Student: The target is a DUF411 domain-containing protein from a Gammaproteobacteria bacterium.

Target sequence: MKDRFILILIIGSLLSPTLTYAEFNISHKITVYKNPKCGCCKKWISYLKRKNYDVTTINSNNHSAYKKKFGVPARYASCHTAVIDGYVIEGHVTDRDIQRLLLLRPEGVTGITVPGMLVGTPGMEQGDRRQSYNVLSFDRQGNVKIFSRHKN

Starting minibinder: MSKEEIIEILKDMQENIVEIAKEVNTPEFKELFKEIFGENNAEKKRNEVKEELWDIYDDLEDIIQILKS

Modelled complex:
């Protein structure tokens, strides 16, 4: 009886960090700020839900005010802005790039952006048409670096 | 061993990589890197470890997608 009770407590301790890691990767909370009428933004949100993100949507006709608040550089802005785990996700960013950002947790980085509305990005699919593009990281001062390259 | 069992092993490896990356991001690990590589190189080396962890994670994802195709 006591030995099985002690064994249960030990197993419980070892499993707790595993559950935390699983929740971190499988279901992650993301808040998306968009214009209420943005169709491609809705498609990107559906993409994130299929990737098991826990999505909260904030509709605003003044969603550009959130871009300034979160430090999105104006020249690299897109149709929607999202926040996940303290990082800003601007535009039609892939799940793979979001996961890379959260794994790397680069210091001095405010967020990543896919500027504009590029054909073939998540929520912007048009058959087999795909534009090549870079994902850019940005810092608090608005300086950018290439975060990843998507060659199509 | 089945294809599904192989995929679960690969996913478990990905979860372990995430766990390691969380440790590499702790203040304790930052101090360890300063002791090993010196203050001027510690952050460069720590970033190199994180990039290698991502490369492994990403390669495992590619294998999983091949097995599901």
């Amino acid at each position: 009886m006591k030995d099985r009770f002690i064994l249960i407590l030990i197993i419980g301790s070892l499993l707790s960090p595993t559950l935390t890691y699983a929740e971190f990767n499988i279901s992650h909370k993301i808040t998306v700020y968009k214009n209420p009428k943005c169709g491609c933004c809705k498609k990107w949100i559906s993409y994130l839900k299929r990737k098991n993100y826990d999505v909260t949507t904030i509709n605003s006709n003044n969603h550009s005010a959130y871009k300034k608040k979160f430090g999105v550089p104006a020249r690299y802005a897109s149709c929607h802005t999202a926040v996940i785990d303290g990082y800003v996700i601007e535009g039609h960013v892939t799940d793979r790039d979001i996961q890379r950002l959260l794994l790397l947790r680069p210091e001095g980085v405010t967020g990543i952006t896919v500027p504009g509305m590029l054909v073939g990005t998540p929520g912007m699919e048009q058959g087999d048409r795909r534009q090549s593009y870079n994902v850019l990281s940005f810092d608090r001062q608005g300086n950018v670096k290439i975060f990843s390259r998507h060659k199509n | 061993m089945s294809k599904e069992e192989i995929i679960e092993i690969l996913k478990d490896m990905q979860e372990n990589i995430v766990e390691i990356a969380k440790e590499v991001n702790t203040p304790e690990f930052k101090e360890l890197f300063k002791e090993i590589f010196g203050e001027n190189n510690a952050e460069k080396k720590r970033n190199e470890v994180k990039e290698e962890l991502w490369d492994i994670y990403d390669d495992l994802e590619d294998i999983i997608q091949i097995l599901k195709s």

Tutor: Every structure and outcome here is computed, and no binding has been measured.

Student: The first trial makes two replacements in the binder's third helix, E61K and D62Q. Glu61 grazes the target's Arg96, and Asp62 forms a salt bridge with it. What happens?

Tutor: The pair is predicted to bind more tightly and becomes the parent. The pose shifts, Lys61 forms a salt bridge with the target's Asp95, and Gln62 has no lasting contact. A positive charge plausibly suits that acidic spot, though neither replacement is tested alone.

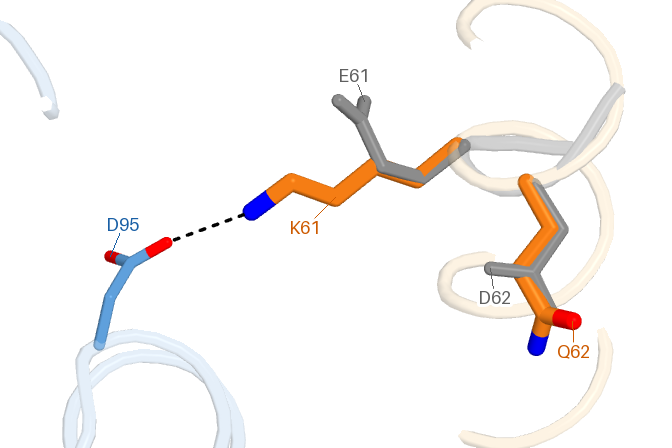
E61K and D62Q near the target's Asp95, with the old binder laid onto the new pose, old side chains in gray, new ones in orange and target residues in blue. The close-ups each come from a single predicted structure, whose polar contacts are dashed; only those that persist from model to model count as bonds in the text.

Student: Next come K30P and K45H. Lys30, in the second helix, pairs with the target's Glu107, while Lys45, in the third, has no steady partner.

Tutor: The score is about level, so the parent stays. Neither new residue holds a contact, and the binder's Arg46 also loses its salt bridge to Glu107. Those two bridges appear dispensable.

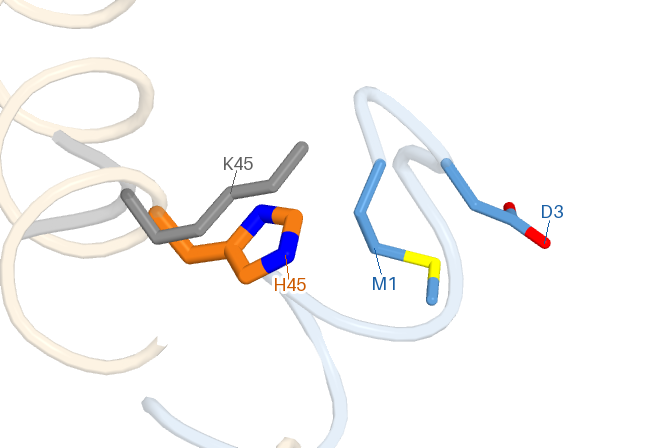
K45H with the target's Met1 and Asp3.

Student: What about K45R alone, at that same unengaged lysine?

Tutor: The calculation has no real preference, and we keep the parent. Arg45 reaches the target's Asp3, but an exposed salt bridge may gain little over contact with water.

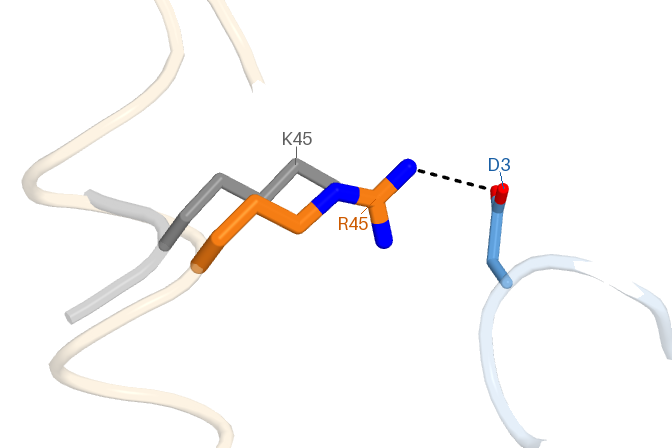
K45R with the target's Asp3.

Student: Now K50M and Y57L, in the third helix. Lys50 lies against the target's Leu104 and hydrogen-bonds to its backbone, and Tyr57 rests on the target's Ile26 and Leu103.

Tutor: This variant is inferior by the score. Met50 touches Leu103 and Leu104, and the binder's Glu43 now meets the target's Glu107, but the hydrogen bond is gone and Leu57 reaches only Leu103. Losing either the bond or the ring's reach could be responsible.

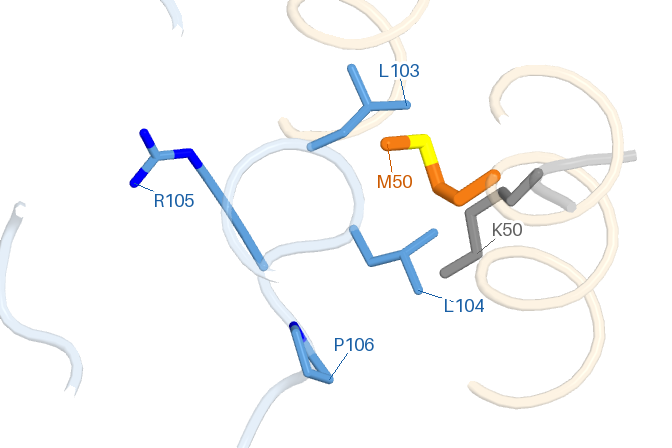
K50M with the target's Leu103, Leu104, Arg105 and Pro106.

Student: On the same helix, how do L53K and D58V fare? Leu53 just brushes the target's Leu103, and Asp58 has a salt bridge to its Arg96.

Tutor: The design is far less likely to bind, by the model, and no reliable pose emerges. Valine cannot pair with arginine, and lysine puts a charge in a greasy spot, so either might do the damage.

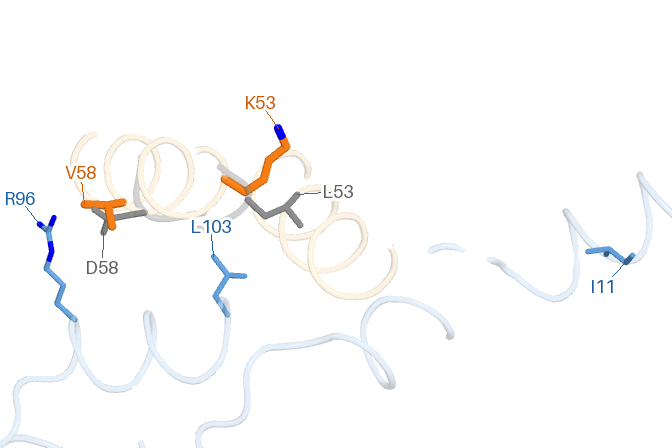
D58V and L53K with the target's Ile11, Arg96 and Leu103.

Student: In the first helix there are I20Y and E23V. Ile20 touches the target's Leu14, and Glu23 has no regular contact.

Tutor: Predicted binding hardly changes, and the parent stands. Tyr20 lies against the target's Ile11 and Leu15, and Val23 also meets Leu15. Extra hydrophobic contact with this stretch seems to earn little.

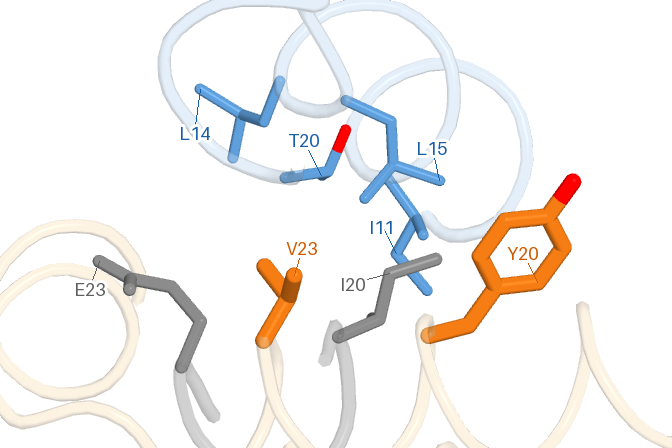
I20Y and E23V with the target's Ile11, Leu14, Leu15 and Thr20.

Student: And W54A? Trp54, in the third helix, nestles against the target's Arg96, Gln99, Arg100 and Leu103.

Tutor: The calculation strongly disfavors it and cannot place the binder with confidence. Tryptophan's broad ring can cover both leucine and the long stems of polar side chains. Alanine presumably leaves that surface bare.

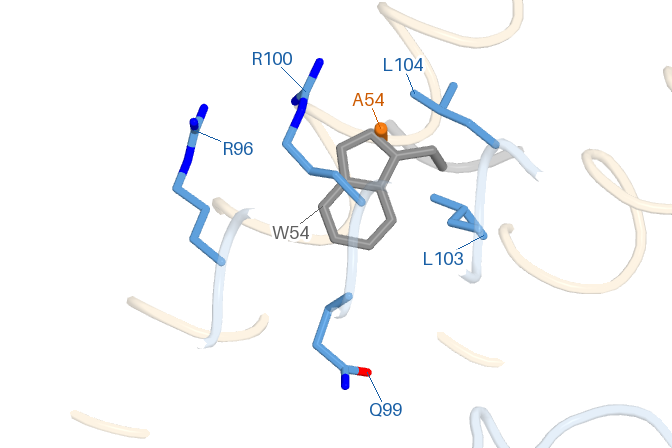
W54A with the target's Arg96, Gln99, Arg100, Leu103 and Leu104.

Student: Then Y57D, replacing the tyrosine that sits on the target's Ile26 and Leu103.

Tutor: It is predicted to bind much more weakly, with no dependable pose. A short, charged side chain is probably a poor cover for two hydrophobic residues.

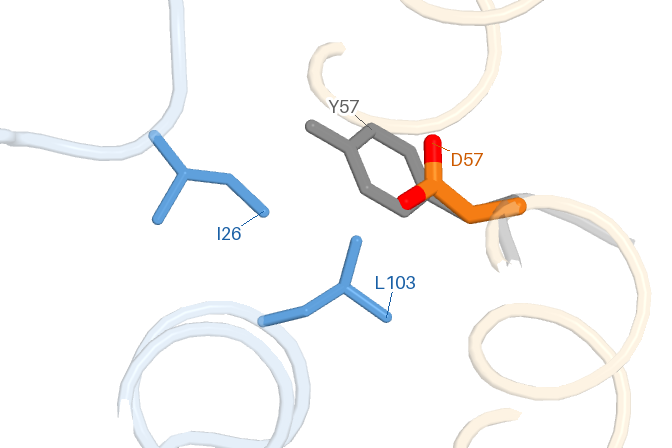
Y57D with the target's Ile26 and Leu103, the variant laid onto the earlier design's pose.

Student: What does W54E do, given that the tryptophan's contacts include the target's Arg96 and Arg100?

Tutor: It is far inferior by the score, and the pose is again uncertain. Glutamate could in principle pair with those arginines, but together with the alanine result, this suggests the site needs a large nonpolar surface.

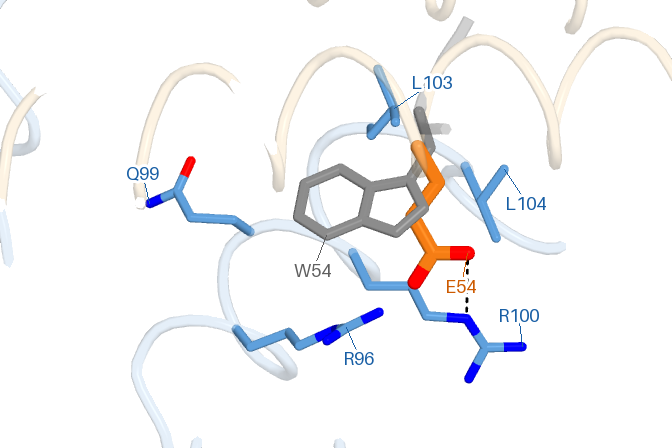
W54E with the target's Arg96, Gln99, Arg100, Leu103 and Leu104.

Student: Back in the first helix is E15S. Glu15 skims the target's Tyr21, Ala22, Phe24 and Asn25.

Tutor: The calculation favors it, making this the new parent. Ser15 only grazes Phe24, while the binder's Val18 gains contact with the target's Asn25. Removing a long, charged side chain may let the helix settle against this partly aromatic patch.

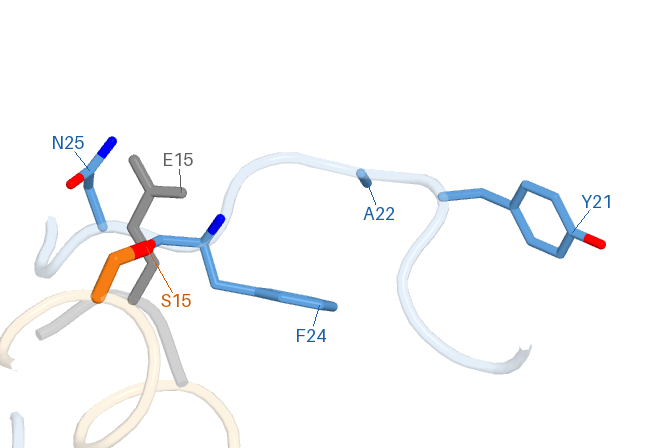
E15S with the target's Tyr21, Ala22, Phe24 and Asn25.

Student: How about Y57R, again at the ring that covers the target's Ile26 and Leu103?

Tutor: That is less likely to bind, by the model, and is dropped. The pose moves and Arg57 finds no steady partner. The binder's Asn25 gains a hydrogen bond to the backbone of the target's Leu103 and contact with its Arg105, apparently without making up for the ring. Arginine has length but lacks tyrosine's hydrophobic face.

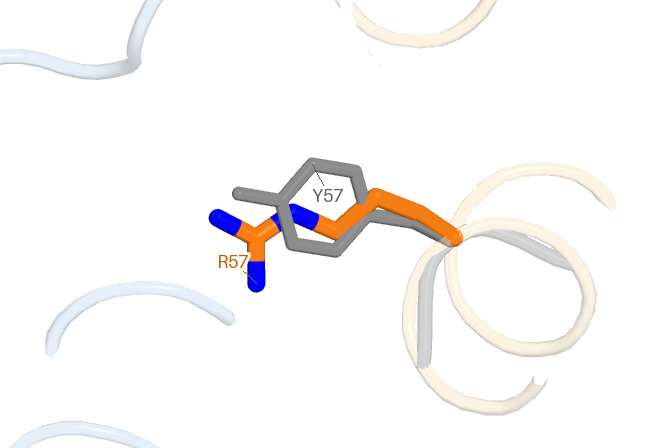
Y57R with the old binder laid onto the new pose and no target residue near enough to draw.

Student: Next are K22P and F33Y. Lys22, in the first helix, lightly touches the target's Phe24, and Phe33, in the second, leans on its Ile10.

Tutor: The pair is heavily disfavored by the calculation, leaving no trustworthy pose. Proline lacks the backbone hydrogen that a helix uses, making it a natural suspect, but tyrosine's added hydroxyl could also be at fault.

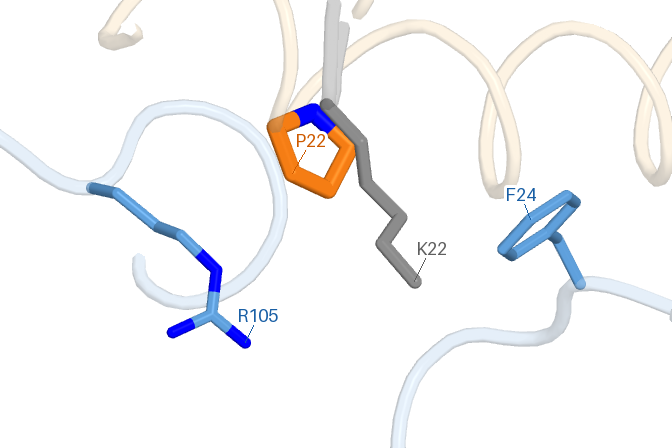
K22P with the target's Phe24 and Arg105, the variant laid onto the earlier design's pose.

Student: And E52Q, in the third helix? Glu52 forms a salt bridge with the target's Arg4 and touches its Leu7.

Tutor: It is about as likely to bind, by the model, so the parent remains. The pose shifts and Gln52 keeps neither contact, suggesting that they contribute little.

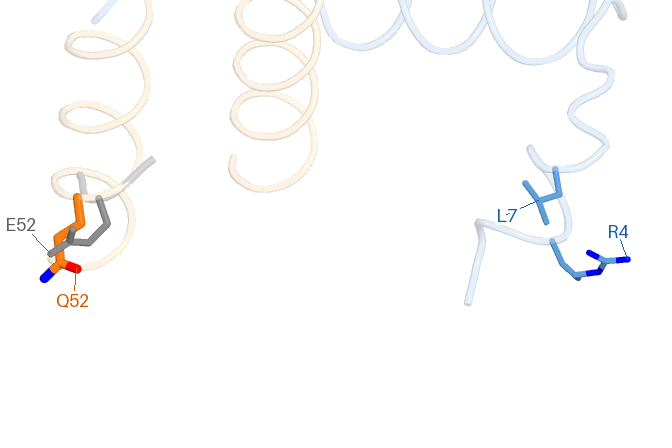
E52Q with the target's Arg4 and Leu7.

Student: What of K22R, at the lysine that grazes the target's Phe24?

Tutor: This one is superior by the score and takes over as parent. Arg22 lies against Phe24 and hydrogen-bonds to the backbone of the target's Asn25. The charge is unchanged, so the benefit probably comes from arginine's flat tip, which offers more surface and more hydrogen-bond donors.

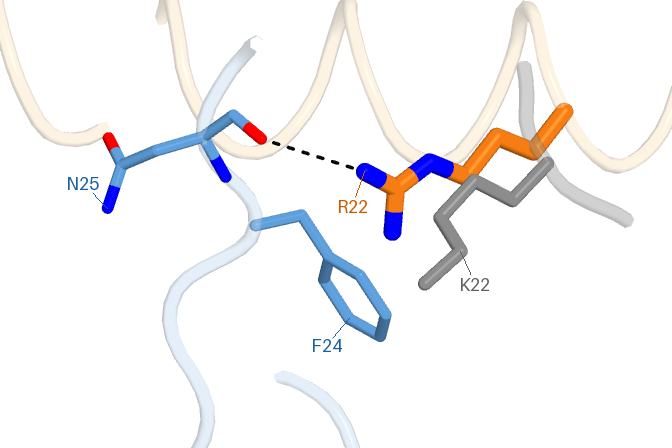
K22R with the target's Phe24 and Asn25.

Student: Now F29M and K61M. Phe29, in the second helix, contacts the target's Ile10, and Lys61 has its salt bridge to the target's Asp95.

Tutor: Much weaker binding is predicted. Met29 touches the target's Leu14 instead, and Met61 has no stable contact. That fits a useful role for the Asp95 bridge, although losing the phenylalanine might also disturb the binder's own packing.

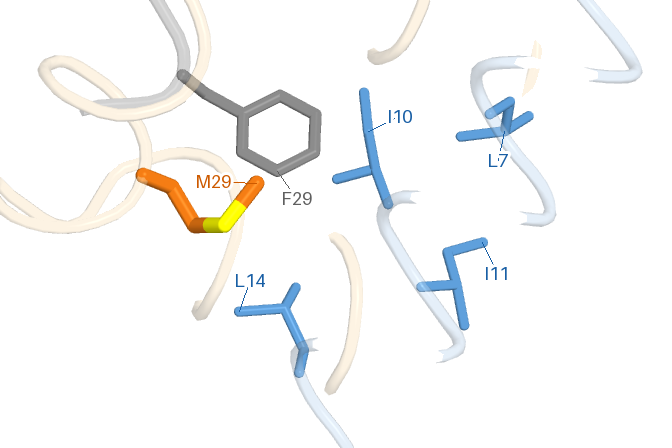
F29M with the target's Leu7, Ile10, Ile11 and Leu14.

Student: What happens with N16T? Asn16, in the first helix, makes only glancing contact with the target's Leu19.

Tutor: The score is essentially unchanged, and the parent is kept. The pose shifts, and Thr16 holds no steady contact, as one might expect of a peripheral position.

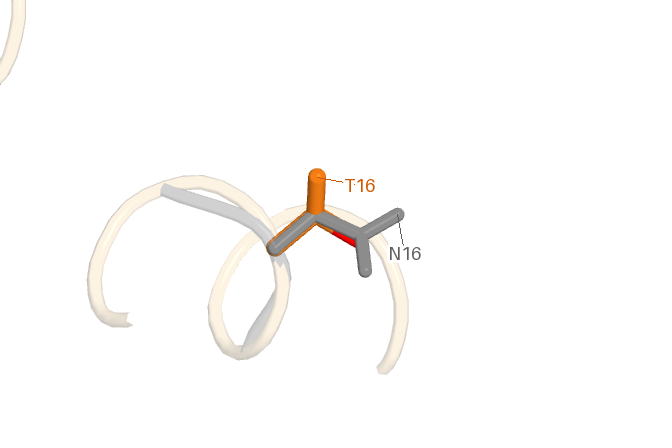
N16T with the old binder laid onto the new pose and no target residue within drawing range.

Student: And N16T together with E19M? Besides that light touch from Asn16, the binder's Glu19 lies against the target's Leu19 and Phe24.

Tutor: Together they are predicted to bind more tightly, and both are kept. Thr16 brushes the target's Tyr21, and Met19 rests on Phe24. Since N16T alone changes little, E19M is the likelier cause, though the two may cooperate. Methionine's flexible, nonpolar chain should suit an aromatic ring better than a carboxylate does.

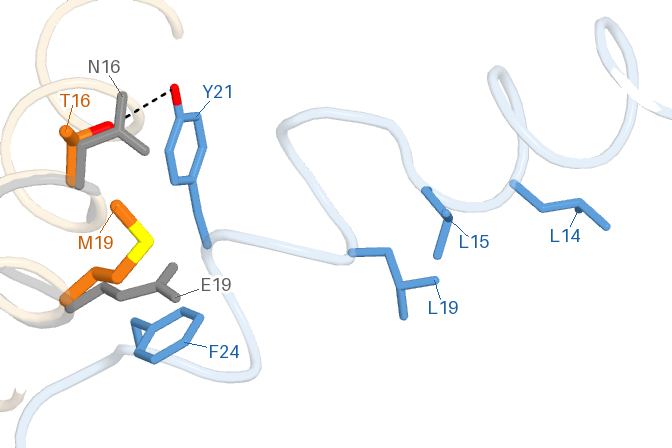
E19M and N16T with the target's Leu14, Leu15, Leu19, Tyr21 and Phe24.

Student: Which design is best overall?

Tutor: That last one, carrying E15S, N16T, E19M, K22R, E61K and D62Q. It is far superior to the start by the score, and its interface is predicted with confidence.

Final sequence: MSKEEIIEILKDMQSTIVMIAREVNTPEFKELFKEIFGENNAEKKRNEVKEELWDIYDDLKQIIQILKS

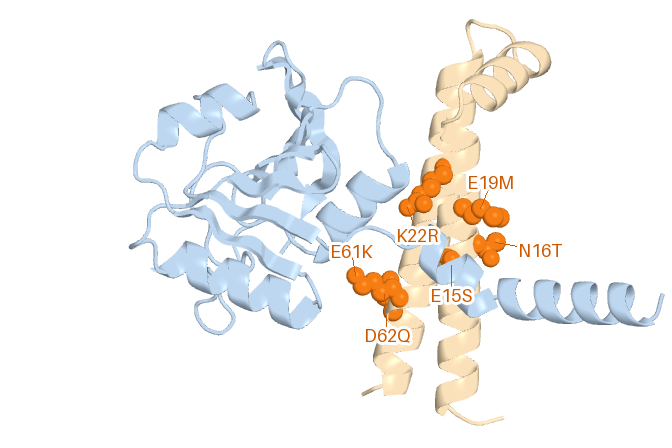
The whole final complex, with the target in pale blue, the binder in pale orange and side chains that differ from the start as orange spheres.

Student: So what does this target want from a binder?

Tutor: The predictions favor large aromatic side chains on the binder's third helix: Trp54 across the target's Arg96, Gln99, Arg100 and Leu103, and Tyr57 on its Ile26. Around them, the favored design matches charges, with the binder's Glu51 facing Arg100, Asp58 facing Arg96 and Lys61 facing Asp95, while its Lys50 bonds to the backbone of Leu104. The individual worth of these polar contacts is less certain, since none is changed alone.

On the first helix, the predictions favor a small residue at 15, nonpolar Val18 and Met19 against the target's Phe24, and Arg22 reaching the backbone of the target's Asn25. They disfavor small or charged residues at binder positions 54 and 57, and they suggest caution with proline inside a helix or with removing the charges at 58 and 61. Salt bridges to the target's Asp3, Arg4 and Glu107, and extra packing on its Ile11 and Leu15, appear to offer little.